Fitting a nanobody to a response regulator receiver domain

An oily side chain gains by escaping water, while a charged one pays for it, and a binder facing both must cover the first without stranding the second. That is the problem posed by our target, the response regulator receiver protein of Pseudanabaena sp. PCC 7367. Its site spans helices, strands and loops, with leucine and phenylalanine lying close to aspartates and lysines.

The target sequence is: MINLPTLWKEECMTKKILIAEDKPDSLRLFRDILNGIGYLDLIEIDNGQAVFDQARQHKPDFIIMDIQLPGISGIDAIQQIKQDENLKNIPILATSAFCMEHDLKLIKNSGCDDFIAKPFNVADFIQVIKKWLEQDC

The starting nanobody is: EVQLQESGGGLVQAGGSLRLSCAASGSDISLSRMGWYRQAPGKQREVVAVIGTIGSALYVDSVKGRFTISRDNAKNTVYLQMNSLKPEDTAVYYCNVVLRRYGRREEWGKGTLVTVSS

Every structure and binding effect here comes from a model's predictions, and none is an experimental result. Residues are numbered sequentially along each chain, without an antibody numbering scheme. Each design is built on and compared with the best so far, which we call the template, and all substitutions are in the binder.

At the outset, the binder's CDR2 lies across target Asp114 and Phe115. Leu31 of CDR1 meets target Lys131 and Trp132, while Arg100 and Arg104 of CDR3 form salt bridges with target Asp113.

We begin with Ile51 to Asn in CDR2, and predicted binding is weaker. The isoleucine only grazes target Phe115, and the variant cannot be placed reliably. So faint a contact hardly explains the loss, though isoleucine may help support the loop itself.

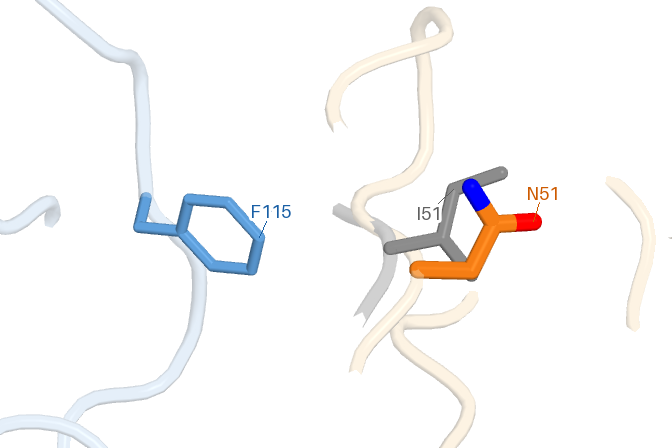
Ile51 to Asn near target Phe115, with the old side chain gray, the new one orange and target residues blue. The close-ups each come from a single predicted structure, whose polar contacts are dashed; a bond that most other predictions lack is treated as absent in the text.

Gly52 to Arg with Ser56 to Leu, both in CDR2, gives a predicted loss. The glycine sits just within reach of target Asp114 and Phe115, and the serine hydrogen-bonds to the backbone of target Ala117. The new pose is uncertain, so crowding by arginine and removal of the hydroxyl both remain possible causes.

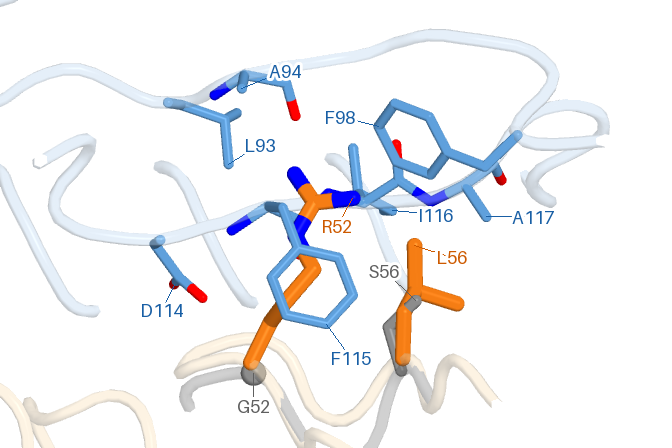
Gly52 to Arg and Ser56 to Leu, laid onto the earlier pose, near target Asp114, Phe115 and Ala117.

Ser56 to Asp on its own is expected to be a weaker binder. No dependable pose shows what becomes of the bond to target Ala117. Serine can donate a hydrogen bond, which neither a charged aspartate nor a leucine side chain can do, and that may matter here.

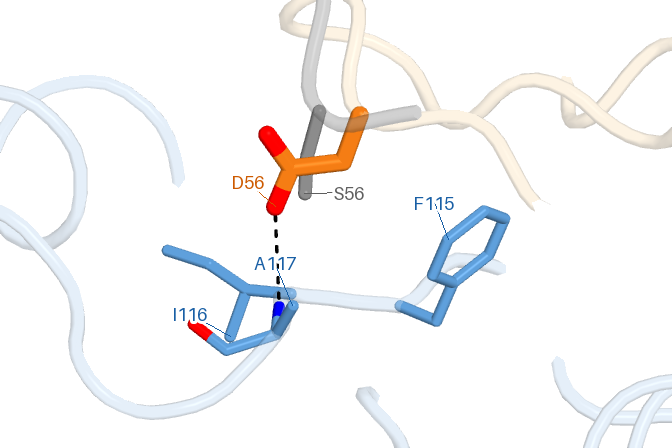
Ser56 to Asp beside target Phe115, Ile116 and Ala117.

With Ile54 to Asn and Leu58 to Ile, predicted affinity is lower. In the template, these CDR2 residues cover separate patches: Ile54 rests on target Asp124, Gln127 and Val128, and Leu58 on target Phe98, Leu104 and Phe115. One substitution adds polarity and the other moves a branch point, but the model settles on no clear arrangement, and we cannot separate their effects.

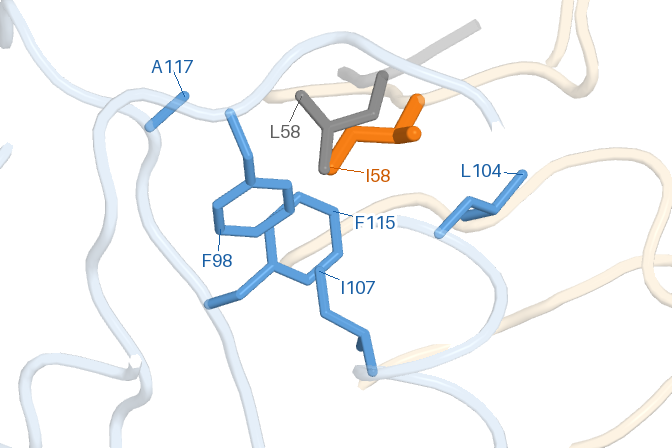
Leu58 to Ile among target Phe98, Leu104 and Phe115.

Arg33 to Leu in CDR1 with Gly52 to Ser brings a large predicted gain. The arginine hydrogen-bonds to the backbone of target Ile107, Lys108 and Cys112, whereas leucine nestles against target Cys112, Asp113, Asp114 and Phe115. Ser52 makes firmer contact with that phenylalanine than glycine does. Binder Val50 and Asn96 now engage target Lys108, although Arg104 loses its hold on target Lys82, Lys88 and Ile90.

Closer packing and the removal of a positive charge beside a lysine plausibly outweigh the lost hydrogen bonds, but neither substitution can take sole credit. Both go into the new template.

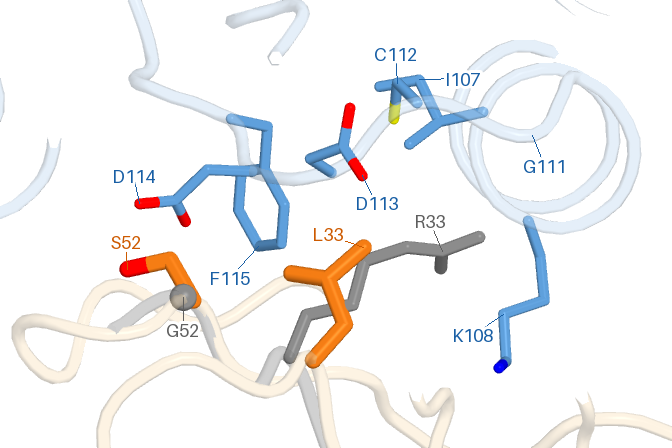
Arg33 to Leu and Gly52 to Ser, with target Ile107, Lys108 and Cys112 through Phe115.

For Leu33 to Tyr with Ser52 to Tyr, predicted binding is much weaker. Tyr52 lies against target Asp114 and Phe115, but Tyr33 only skims Lys108, Cys112 and Asp113 of the target. Some contacts appear elsewhere, while binder Val50 leaves target Lys108 and Phe115. The rings may be too bulky to seat together.

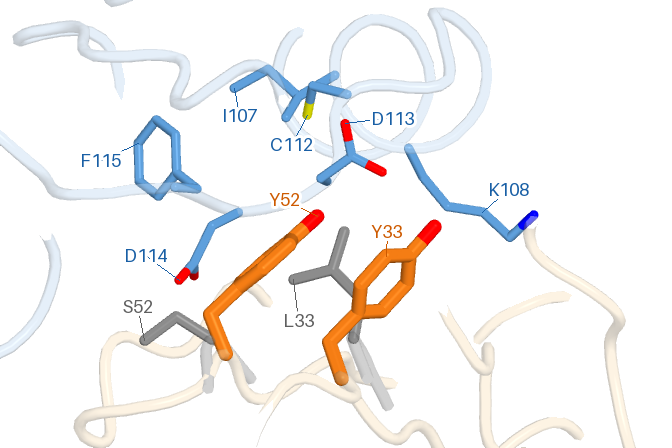
Leu33 to Tyr and Ser52 to Tyr, with target Lys108 and Cys112 through Phe115.

Ser30 to Thr in CDR1 with Leu58 to Phe produces a large predicted loss. Either residue at position 30 merely brushes target Lys131. Phe58 keeps the leucine's contacts with target Leu104 and Phe115, exchanging Cys99 for Ala117. The ring may fit less well, though these modest shifts do not account for so large a drop.

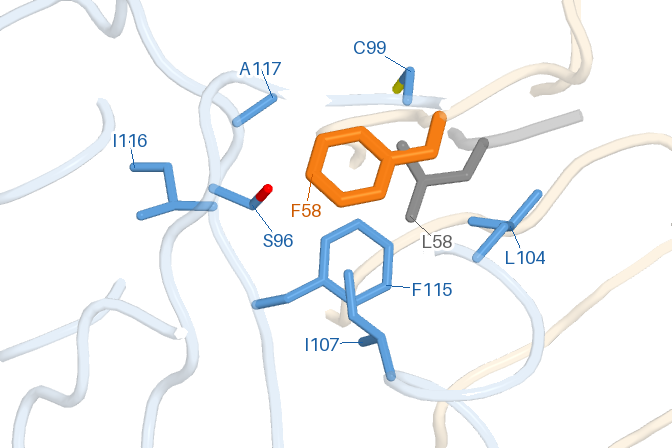
Leu58 to Phe, with target Cys99, Leu104, Phe115 and Ala117.

Leu31 to Asn with Thr53 to Arg is expected to be a far weaker binder. Leu31 leans on target Lys131, Trp132 and Gln135, while Thr53 of CDR2 hydrogen-bonds to target Asp114 through both backbone and side chain. The variant has no trustworthy pose. Losing hydrophobic cover could hurt, as could replacing a short, well-placed hydroxyl with a long cation near target Lys131.

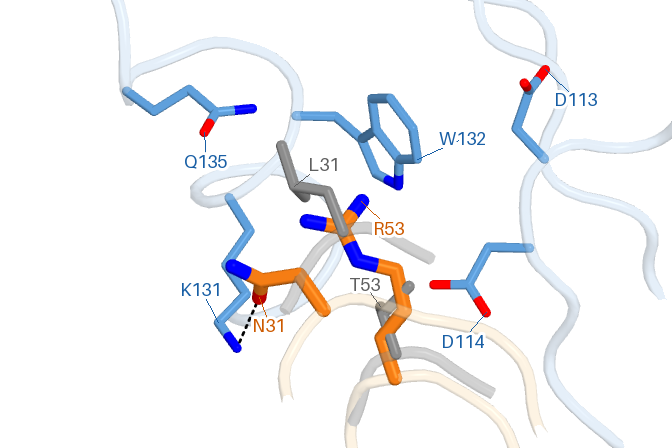
Leu31 to Asn and Thr53 to Arg, with target Asp114, Lys131, Trp132 and Gln135.

After Leu33 to Phe alone, predicted affinity is much lower. The ring still meets target Cys112, Asp113 and Phe115 but loses Asp114. Since both side chains are hydrophobic, shape probably matters, in keeping with the tyrosine design.

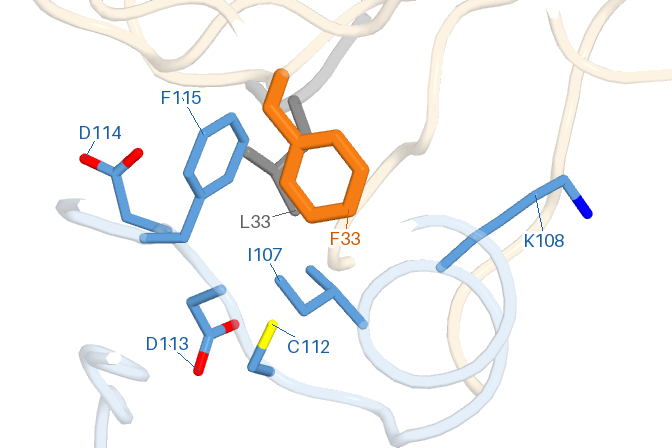
Leu33 to Phe against target Cys112 through Phe115.

Combining Ile54 to Trp with Arg100 to Gln makes predicted binding far weaker. Tryptophan keeps target Asp124 and Val128, trades Gln127 for Ile116, and hydrogen-bonds to the Phe115 backbone. Glutamine gives up the arginine's salt bridge to target Asp113, its bond to the Asn89 backbone and its contact with Trp132, leaving only glancing contacts. Either substitution could be responsible.

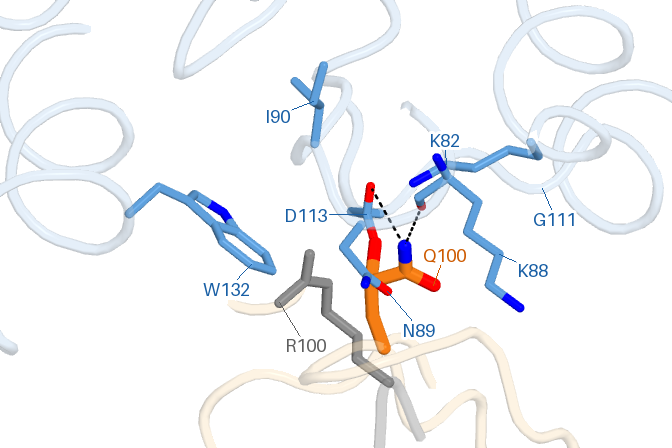
Arg100 to Gln, with target Lys82, Asn89, Asp113 and Trp132.

A large predicted loss follows Ser52 to Thr with Arg104 to Met. In the template, Ser52 sits against target Phe115 and Arg104 scarcely reaches target Gly111. The variant's placement is unresolved. Threonine's extra methyl might crowd the strand, but the contacts do not settle the cause.

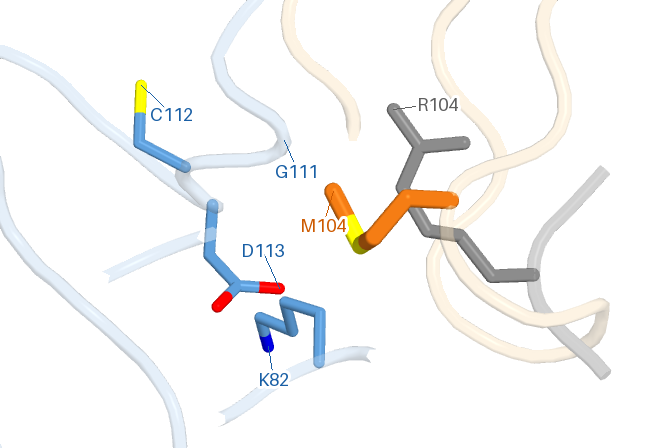
Arg104 to Met near target Lys82, Gly111 and Asp113.

With Ser30 to Ala and Glu106 to Leu, predicted affinity falls sharply. Position 30 remains at the fringe of target Lys131, while the salt bridge from CDR3's Glu106 to target Lys108 gives way to a faint touch. The lost charge pair is a natural suspect, although both designs that alter Ser30 fare badly.

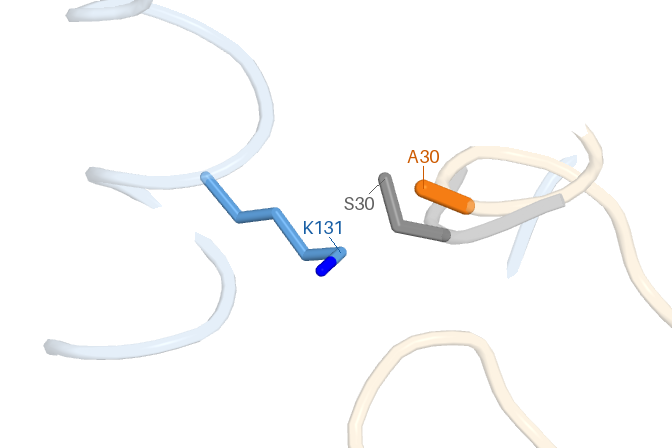
Ser30 to Ala near target Lys131.

Val50 to Glu in CDR2 with Asn96 to Gln in CDR3 leaves predicted binding about the same. Glutamate keeps the valine's contacts with target Leu104 and Phe115 and forms a salt bridge with Lys108, to which glutamine hydrogen-bonds just as asparagine does. Binder Arg104 also comes near that lysine. This repulsion, or the cost of taking glutamate out of water, may cancel the benefit. The template stays as it is.

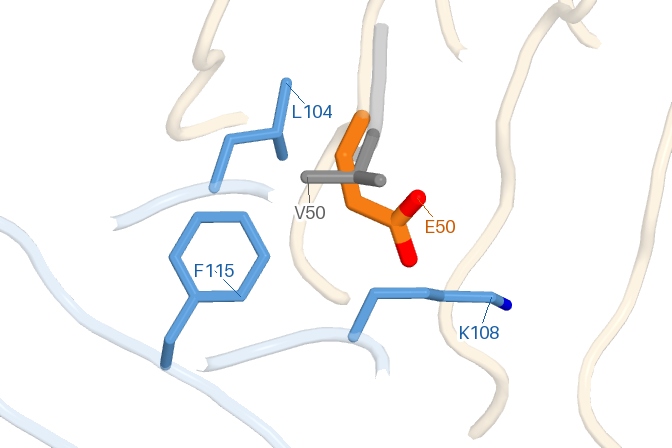
Val50 to Glu, with target Leu104, Lys108 and Phe115.

Leu58 to Glu is expected to be a weaker binder. It keeps target Phe115 and picks up Phe98 but loses Cys99 and Leu104, while binder Leu31 slips off target Gln135. A carboxylate is probably a poor match for this oily patch.

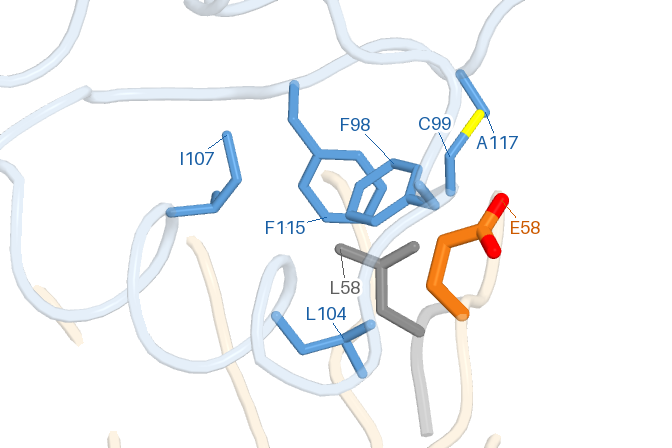
Leu58 to Glu among target Phe98, Cys99, Leu104 and Phe115.

For Leu33 to Lys, the predicted loss is large. Leucine's fit along target Cys112 through Phe115 is replaced by an uncertain pose. Although target Asp113 and Asp114 are close, this position seems to prefer compact hydrocarbon to a positive charge, consistent with the earlier replacement of arginine.

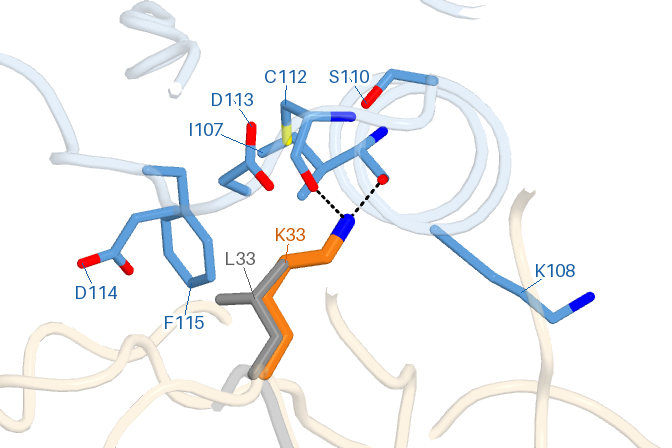
Leu33 to Lys, with target Lys108 and Cys112 through Phe115.

With Arg100 to Asn, predicted binding is stronger. Arginine pairs with target Asp113 and reaches Asn89 and Trp132, but also sits near the like charge of target Lys82. Asparagine lies against target Asp113 and hydrogen-bonds to it and to the Gly111 backbone. Binder Leu33, Arg104 and Trp108 gain contact with target Ile107, Lys82 and Lys108, respectively, while Val50 and Leu31 lose some contacts.

The short amide probably relieves repulsion while keeping polar partners, which the longer glutamine does not secure in its paired design. Asn100 joins the template.

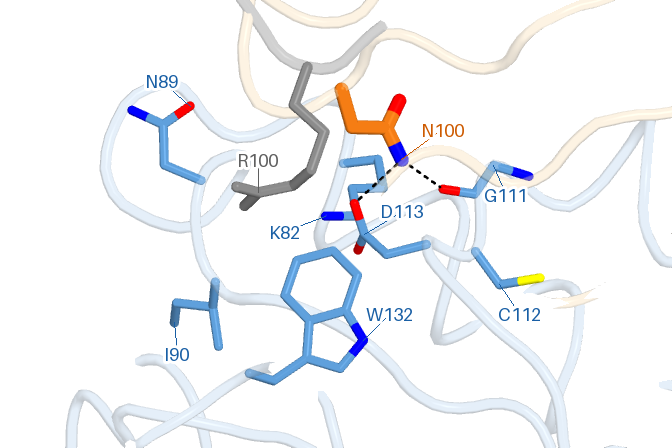
Arg100 to Asn, with target Lys82, Gly111, Asp113 and Trp132.

Tyr102 to Gly with Arg105 to Tyr, both in CDR3, lowers predicted affinity. Neither original residue has a lasting target contact, nor does Tyr105. The Gly102 backbone hydrogen-bonds to target Lys88 and Asn89, but binder Asn100 loses its bond to target Gly111, and Leu33 and Arg104 lose target Ile107 and Lys82. The loop may be rearranging at the expense of better contacts.

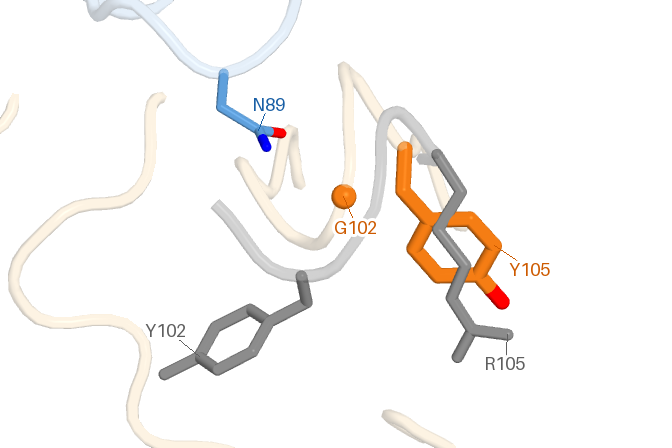
Tyr102 to Gly and Arg105 to Tyr near target Asn89, with the old binder laid onto the new pose.

The best design overall therefore carries Arg33 to Leu, Gly52 to Ser and Arg100 to Asn. Its interface is modelled with confidence, and it is expected to be a far stronger binder than the starting nanobody.

Its sequence is: EVQLQESGGGLVQAGGSLRLSCAASGSDISLSLMGWYRQAPGKQREVVAVISTIGSALYVDSVKGRFTISRDNAKNTVYLQMNSLKPEDTAVYYCNVVLNRYGRREEWGKGTLVTVSS

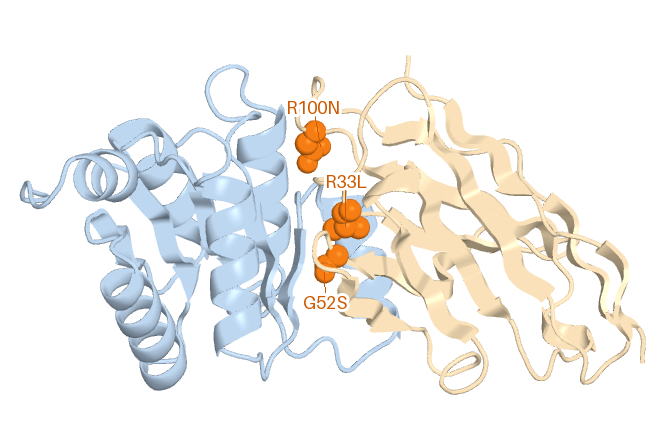
The final complex, with the target pale blue, the binder pale orange and side chains that differ from the start as orange spheres.

So what does this target want? The predictions favor moderately sized aliphatic side chains around target Phe115, particularly binder Leu33 and Leu58, with a small Ser52 alongside. Binder Leu31 covers target Lys131 and Trp132, and Ile54 covers the helix at target Val128, though neither is tested alone. Among polar groups, the predictions favor a short, neutral Asn100 at target Asp113 and keeping Ile51's neighbor Ser52 and the nearby Ser56 in CDR2. Paired designs also support retaining Thr53 at target Asp114 and Glu106 opposite target Lys108.

They disfavor a ring or a positive charge at binder position 33, an acid at 56 or 58, and asparagine in place of Ile51. Here, an added salt bridge or hydrogen bond does not guarantee a predicted gain, and the designs that advance pair a close fit with less positive charge beside the target's lysines.